# Substitutions in a Minibinder Against a HigA Antidote Protein

The target is a bacterial HigA family addiction module antidote protein.

Target sequence: MRHKLAISIHVPPRRINEIVHGKRAITADTALRLARFFGTSEQFWVNLQARYDLERERDRIATELADIHPLDLAS

Starting minibinder: MSELPPEDREIIKRLYERFARDMRKRGERGERAALEMLREFIRELDRMIAEGPENPRALEALKEIIEEVLAEVEQ

This is the structural model for those sequences.
């Protein structure tokens, strides 16, 4: 173990290492622990993961998104 | 002076570097998204600090780390 962060937020060091190396997403559980530790809002760490996920998925499904037509409800 | 242990600071920095790097790999749109994300997180931390938190040092340390990553992405 090289970092006290994992100890401080009571998670296995492997969880943090995997998140840093891109092998694991920041889950709500981890986000809540980080928010408590740093004193951020609970959304702060969730938003990091969500922004990344949206950018990745937008690229992955771009063609499929083009075939979805926006809902058009007549006023 | 109270600061994050160096190894914890490095882990958090690598976390933001990884997310920004992975977003940037998606081209110019991804690079723009990474910059916007980092800038918004800095603004959010500024708002939290301005609200008079009990421990602003943790938020300031996080802000400094994210500012370092932003500077690297802007190069």
């Amino acid at each position: 173990m090289r970092h006290k962060l994992a100890i401080s937020i009571h998670v296995p060091p492997r969880r943090i290492n995997e998140i840093v190396h891109g092998k694991r997403a920041i889950t709500a559980d981890t986000a809540l622990r980080l928010a408590r530790f740093f004193g951020t809002s609970e959304q702060f760490w969730v938003n990091l993961q969500a922004r990344y996920d949206l950018e990745r998925e937008r690229d992955r499904i771009a063609t499929e998104l083009a075939d979805i037509h926006p809902l058009d409800l007549a006023s | 002076m109270s600061e994050l242990p160096p190894e914890d600071r490095e882990i958090i920095k690598r976390l933001y570097e990884r997310f920004a790097r992975d977003m940037r790999k998606r081209g110019e749109r991804g690079e723009r998204a990474a910059l916007e994300m980092l800038r918004e997180f800095i603004r959010e931390l500024d708002r939290m600090i301005a609200e008079g938190p009990e421990n602003p040092r943790a938020l300031e340390a996080l802000k400094e780390i994210i500012e370092e990553v932003l500077a690297e992405v802007e190069q």

All structures, and all gains, losses and neutral results, are computed rather than measured.

## Leu59→Asn

Against the target, the binder's Leu59→Asn mutant is predicted to perform on par with the starting design, which serves as the reference. In helix 3, leucine rests against target Thr40, whereas asparagine hydrogen-bonds to the backbone of target Phe38 and Gly39. Polar contacts with this loop apparently compensate for the lost packing, and the substitution is not retained.

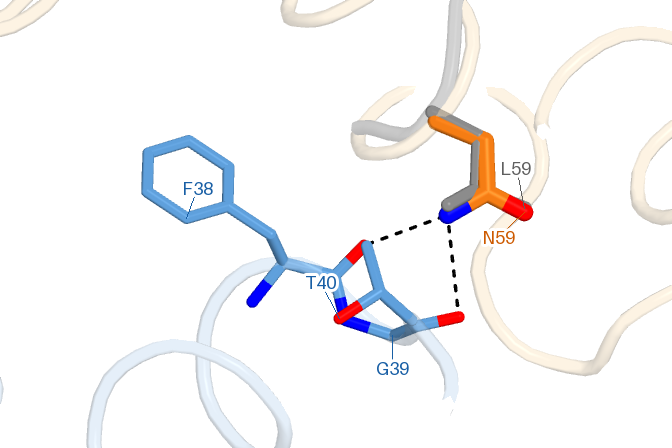
Leu59→Asn beside target Phe38, Gly39 and Thr40, with the old side chain gray, the new one orange and target residues blue. These views use one predicted model apiece and draw its polar contacts as dashes; some don't hold up in repeat predictions, and the text doesn't count them.

## Leu4→Val and Ala33→Lys

When Leu4→Val and Ala33→Lys are modeled together, the complex is destabilized relative to the reference. Both positions keep their partners: loop residue 4 meets target Phe38, and residue 33 in helix 2 meets target Glu55, although lysine forms no salt bridge there. Elsewhere, binder Glu7 leaves target His3, and binder Asp8 loses its hydrogen bond to the target's Lys4 backbone. These losses may contribute, but neither substitution can be singled out. Both are discarded.

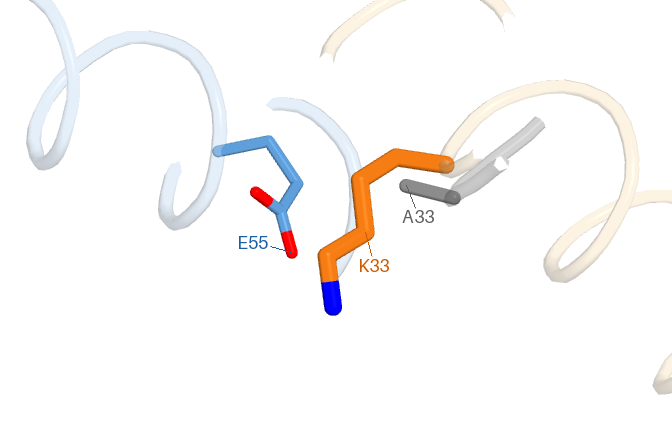
Ala33→Lys beside target Glu55.

## Phe19→Met

With Phe19→Met, the predicted interaction with the target benefits. This helix 1 position keeps target Leu48, Gln49 and Tyr52 while releasing Ile26. Its binder neighbor Arg18 gains hydrogen bonds to target Tyr52 and the Val20 backbone, along with contact with His21. Replacing a rigid ring with a slimmer, flexible chain may give the arginine room to settle. The mutant becomes the reference.

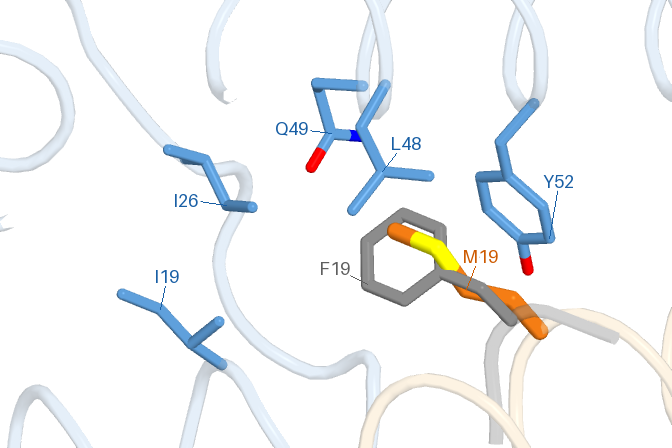
Phe19→Met among target Ile19, Ile26, Leu48, Gln49 and Tyr52.

## Glu40→Trp and Phe41→His

The mutant carrying Glu40→Trp and Phe41→His in helix 2 is computed to perform about as well as the reference. Tryptophan trades a salt bridge with target Arg51 for packing against Arg51 and Asn47. Histidine loses target Asn47, keeps Phe44 and Leu48, and hydrogen-bonds to the Phe44 backbone. Gains and losses may cancel, and neither substitution is kept.

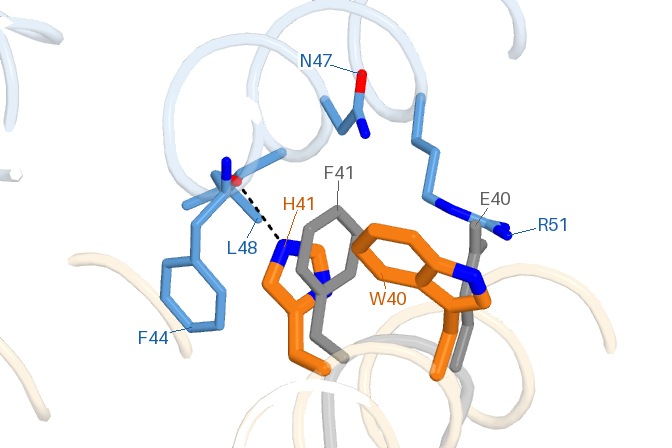
Glu40→Trp and Phe41→His with target Phe44, Asn47, Leu48 and Arg51.

## Asp8→Ala and Tyr16→Phe

Modeling Asp8→Ala with Tyr16→Phe, both in helix 1, stabilizes the complex. Aspartate hydrogen-bonds to the backbone of target Lys4 and Leu5, whereas alanine only grazes Leu5. Position 16 sheds its hydroxyl and stays against target Leu48. Meanwhile, binder Glu7 gains contact with target Lys4, and binder Ile11 shifts from target His3 to Leu5 and Ile16.

Removing polar groups may lower the cost of excluding water and let nonpolar neighbors approach, although the separate contributions are unknown. Both substitutions join Met19 in the new reference.

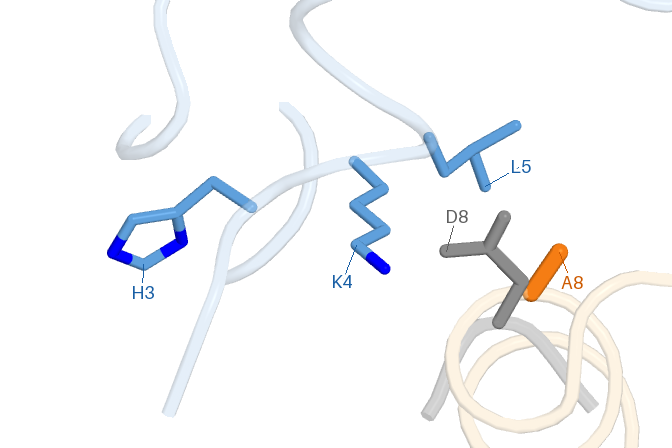
Asp8→Ala beside target His3, Lys4 and Leu5.

## Ile11→Leu and Arg14→Leu

The predicted interaction is essentially unaffected by Ile11→Leu with Arg14→Leu. In helix 1, Leu11 keeps target Leu5 and exchanges Ile16 for Val20. Leu14 preserves arginine's contact with target Val20 but cannot hydrogen-bond to His21. Additional nonpolar contact around Val20 may offset the missing bond. The reference stands.

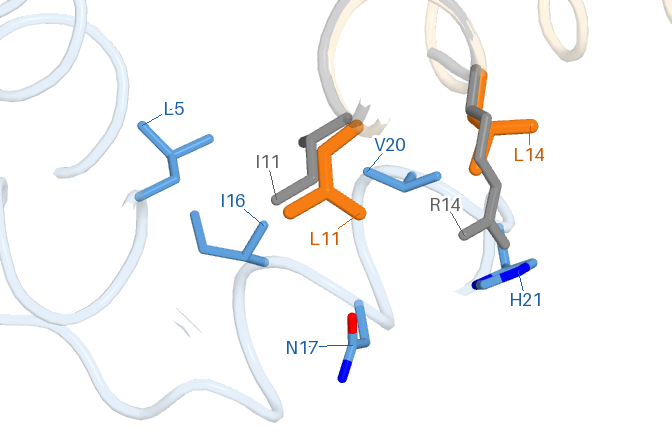
Ile11→Leu and Arg14→Leu with target Leu5, Ile16, Asn17, Val20 and His21.

## Ile11→Glu

Against the target, the Ile11→Glu mutant is expected to roughly match the reference. Glutamate gives up isoleucine's packing against target Leu5 and Ile16 and accepts a hydrogen bond from the Leu5 backbone. A backbone hydrogen bond also appears between binder Ala8 and target His3. Accessible backbone groups may explain why a charge is tolerated here, but Ile11 is retained.

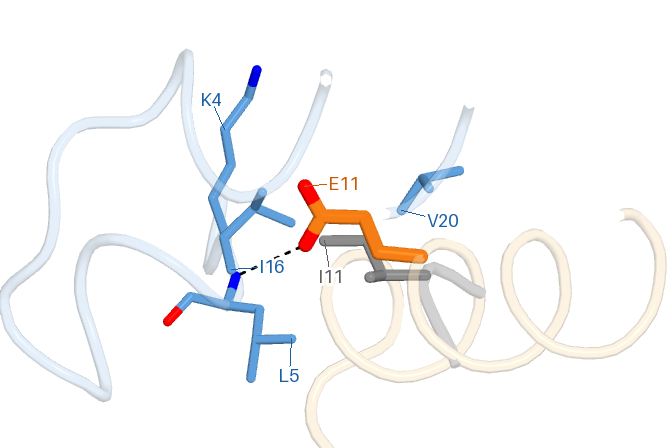
Ile11→Glu with target Lys4, Leu5, Ile16 and Val20.

## Leu59→Val

When Leu59→Val is modeled, the stability of the complex hardly changes. The shorter side chain loses target Thr40 and only brushes Phe38 and Gly39. Taken with the asparagine mutant, this suggests that the Thr40 contact made from this position is dispensable. The reference keeps leucine.

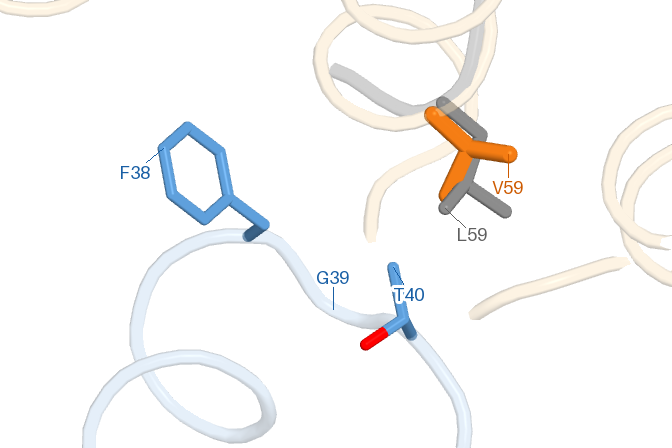
Leu59→Val beside target Phe38, Gly39 and Thr40.

## Ile11→Arg

The computed interaction between the target and the Ile11→Arg mutant is much like that of the reference. Arginine leaves target Leu5, lies along Ile16 and Val20, and hydrogen-bonds to Asn17. Its long aliphatic stem probably stands in for some of isoleucine's surface. Position 11 thus accepts either charge without evident advantage, and the substitution is set aside.

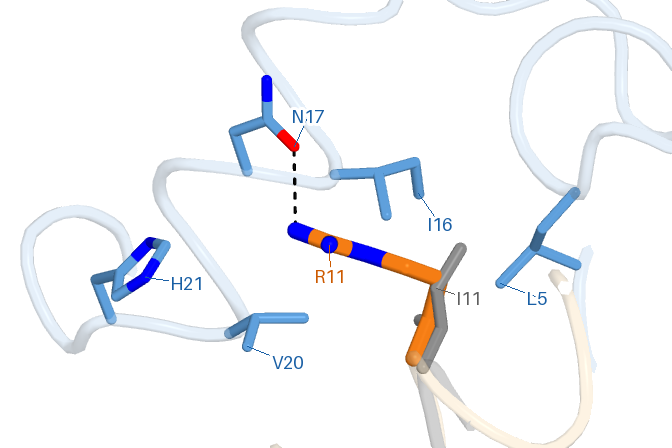
Ile11→Arg among target Leu5, Ile16, Asn17, Val20 and His21.

## Arg26→Gln and Arg29→Glu

The mutant combining Arg26→Gln and Arg29→Glu is predicted to perform on par with the reference. Both arginines, near the junction of helices 1 and 2, form salt bridges with target Asp59. Glutamine still touches that residue, while glutamate finds no lasting partner. Relief of repulsion between binder Arg26 and target Arg56 may offset the losses, or the bridges may simply contribute little. Both arginines stay.

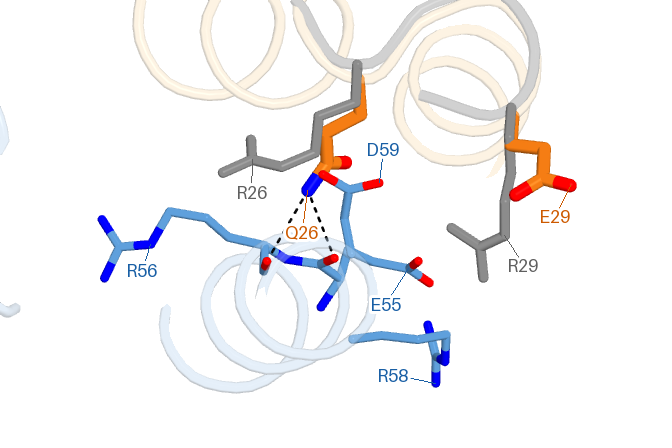
Arg26→Gln and Arg29→Glu with target Glu55, Arg56, Arg58 and Asp59.

## Leu15→Asn and Arg18→Gly

When Leu15→Asn and Arg18→Gly are modeled in helix 1, the complex is strongly destabilized. Leucine sits against target Ile19, whereas asparagine makes only glancing contact with the surrounding hydrophobic residues. Glycine removes arginine's hydrogen bonds to target Tyr52 and the Ile19 and Val20 backbone, as well as its contacts with His21 and Gly22.

Lost packing, lost hydrogen bonds and glycine's low helix propensity could all contribute, and the pair does not separate them. Both substitutions are rejected.

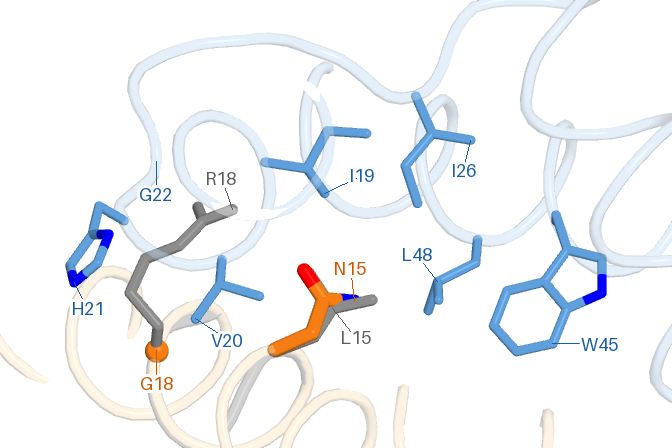
Leu15→Asn and Arg18→Gly with target Ile19, Val20, His21, Gly22, Ile26, Trp45 and Leu48.

## Leu45→Glu

With Leu45→Glu, the predicted interaction suffers greatly. Leucine in helix 2 lies against target Phe44. Glutamate remains there and adds a hydrogen bond to target Ser41, which probably cannot repay the cost of stripping water from a carboxylate beside an aromatic ring. More distant contacts also disappear, including that of binder Phe16 with target Leu48 and the salt bridge from binder Arg26 to target Asp59. Leucine is retained.

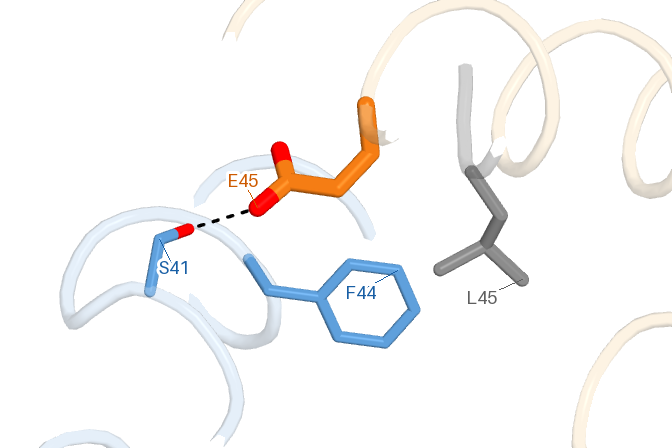
Leu45→Glu beside target Ser41 and Phe44, with the old binder superimposed on the new pose.

## Phe41→Met and Leu62→Phe

Against the target, the mutant with Phe41→Met and Leu62→Phe is computed to be about level with the reference. Methionine preserves contact with target Phe44, Asn47 and Leu48. In helix 3, Phe62 keeps target Phe38 and Trp45 and also reaches Thr40 and Phe44. However, binder Glu36 and Glu40 lose their salt bridges to target Arg51, perhaps canceling the broader packing. Neither substitution is carried forward.

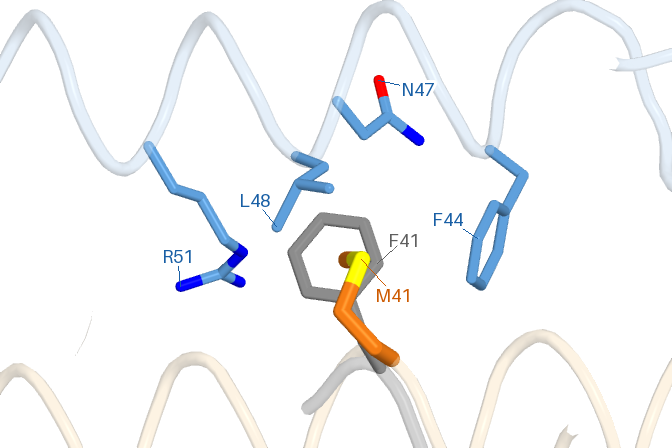
Phe41→Met among target Phe44, Asn47, Leu48 and Arg51.

## Arg14→Lys

Modeling Arg14→Lys leaves the complex about as stable as before. Lysine keeps the positive charge but loses the hydrogen bond to target His21 and scarcely reaches Val20. As the earlier leucine at this position also suggests, that bond appears nonessential. The reference is unchanged.

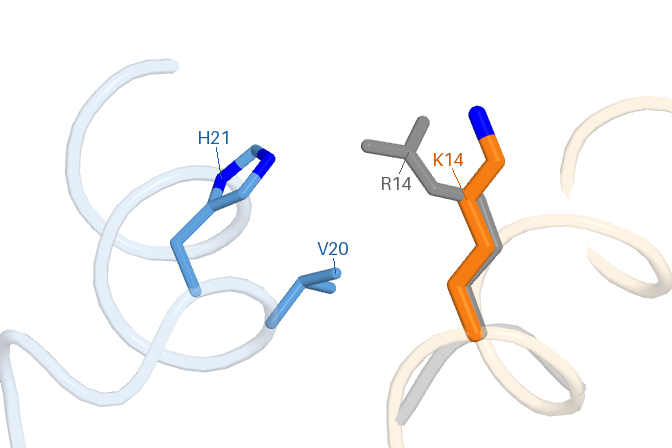
Arg14→Lys beside target Val20 and His21.

## Arg29→Asn and Ala58→Leu

The expected interaction is largely unaffected by Arg29→Asn with Ala58→Leu. Asparagine forfeits the salt bridge to target Asp59, while leucine in helix 3 turns alanine's faint contact with target Phe38 into firmer packing. The effects may be small or opposed, and the pair is not adopted.

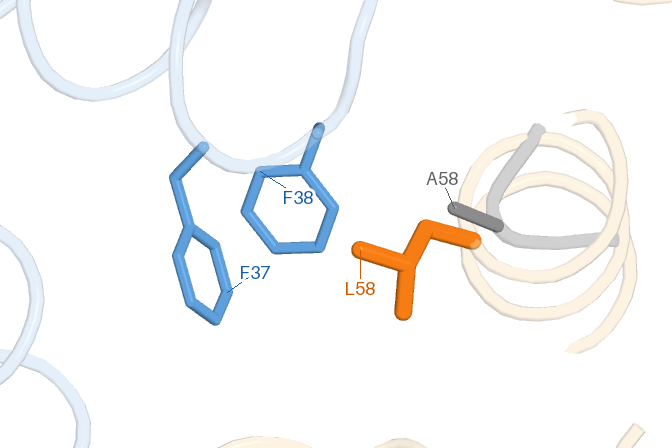
Ala58→Leu beside target Phe37 and Phe38.

## Glu44→Asp

The Glu44→Asp mutant is predicted to perform much as the reference does. Shortening this helix 2 side chain by a methylene preserves its charge but nearly withdraws it from target Phe44. That contact seems to matter little, and glutamate stays.

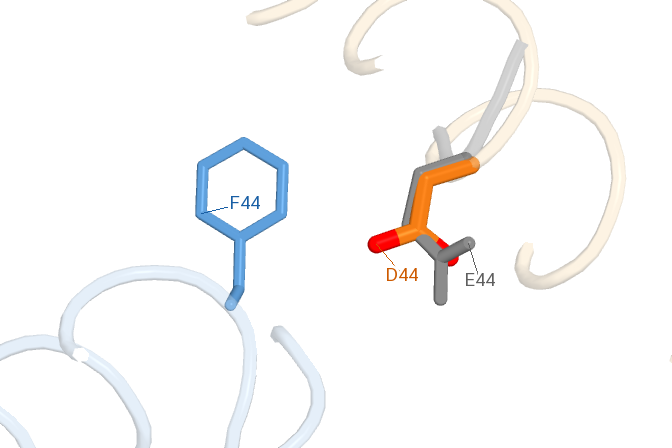
Binder Glu44→Asp beside target Phe44.

## The Resulting Design

The best design overall carries Asp8→Ala, Tyr16→Phe and Phe19→Met. It is predicted to perform far better than the starting minibinder, and its interface is modeled with confidence.

Final sequence: MSELPPEAREIIKRLFERMARDMRKRGERGERAALEMLREFIRELDRMIAEGPENPRALEALKEIIEEVLAEVEQ

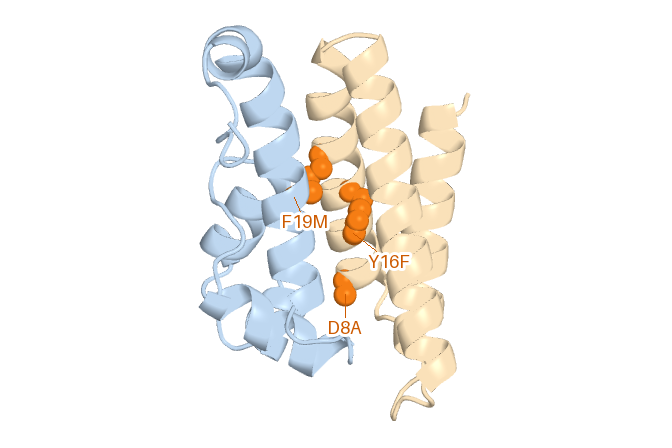
The final complex, with the target pale blue, the binder pale orange and side chains that differ from the start as orange spheres.

## What the Target Favors

The predictions favor a nonpolar binder face over target Phe38, Phe44, Trp45 and Leu48, supplied chiefly by Ile12, Phe16, Met37, Phe41, Leu45, Met48 and Leu62. Along helix 1, they favor Leu15 against target Ile19, Arg18 hydrogen-bonded to the target's backbone and Tyr52, and flexible methionine over phenylalanine at position 19. Alanine at 8 and phenylalanine at 16 are supported as a pair.

Binder positions 11, 14, 44 and 59 tolerate the replacements tried, and the salt bridges to target Arg51 and Asp59 can be traded in paired substitutions without evident predicted cost. The changes to avoid above all are a carboxylate at position 45 and the joint loss of Leu15 and Arg18; valine at 4 combined with lysine at 33 is also disfavored. In these models, an added hydrogen bond is no assurance of improvement, particularly when it brings a charge onto the nonpolar face.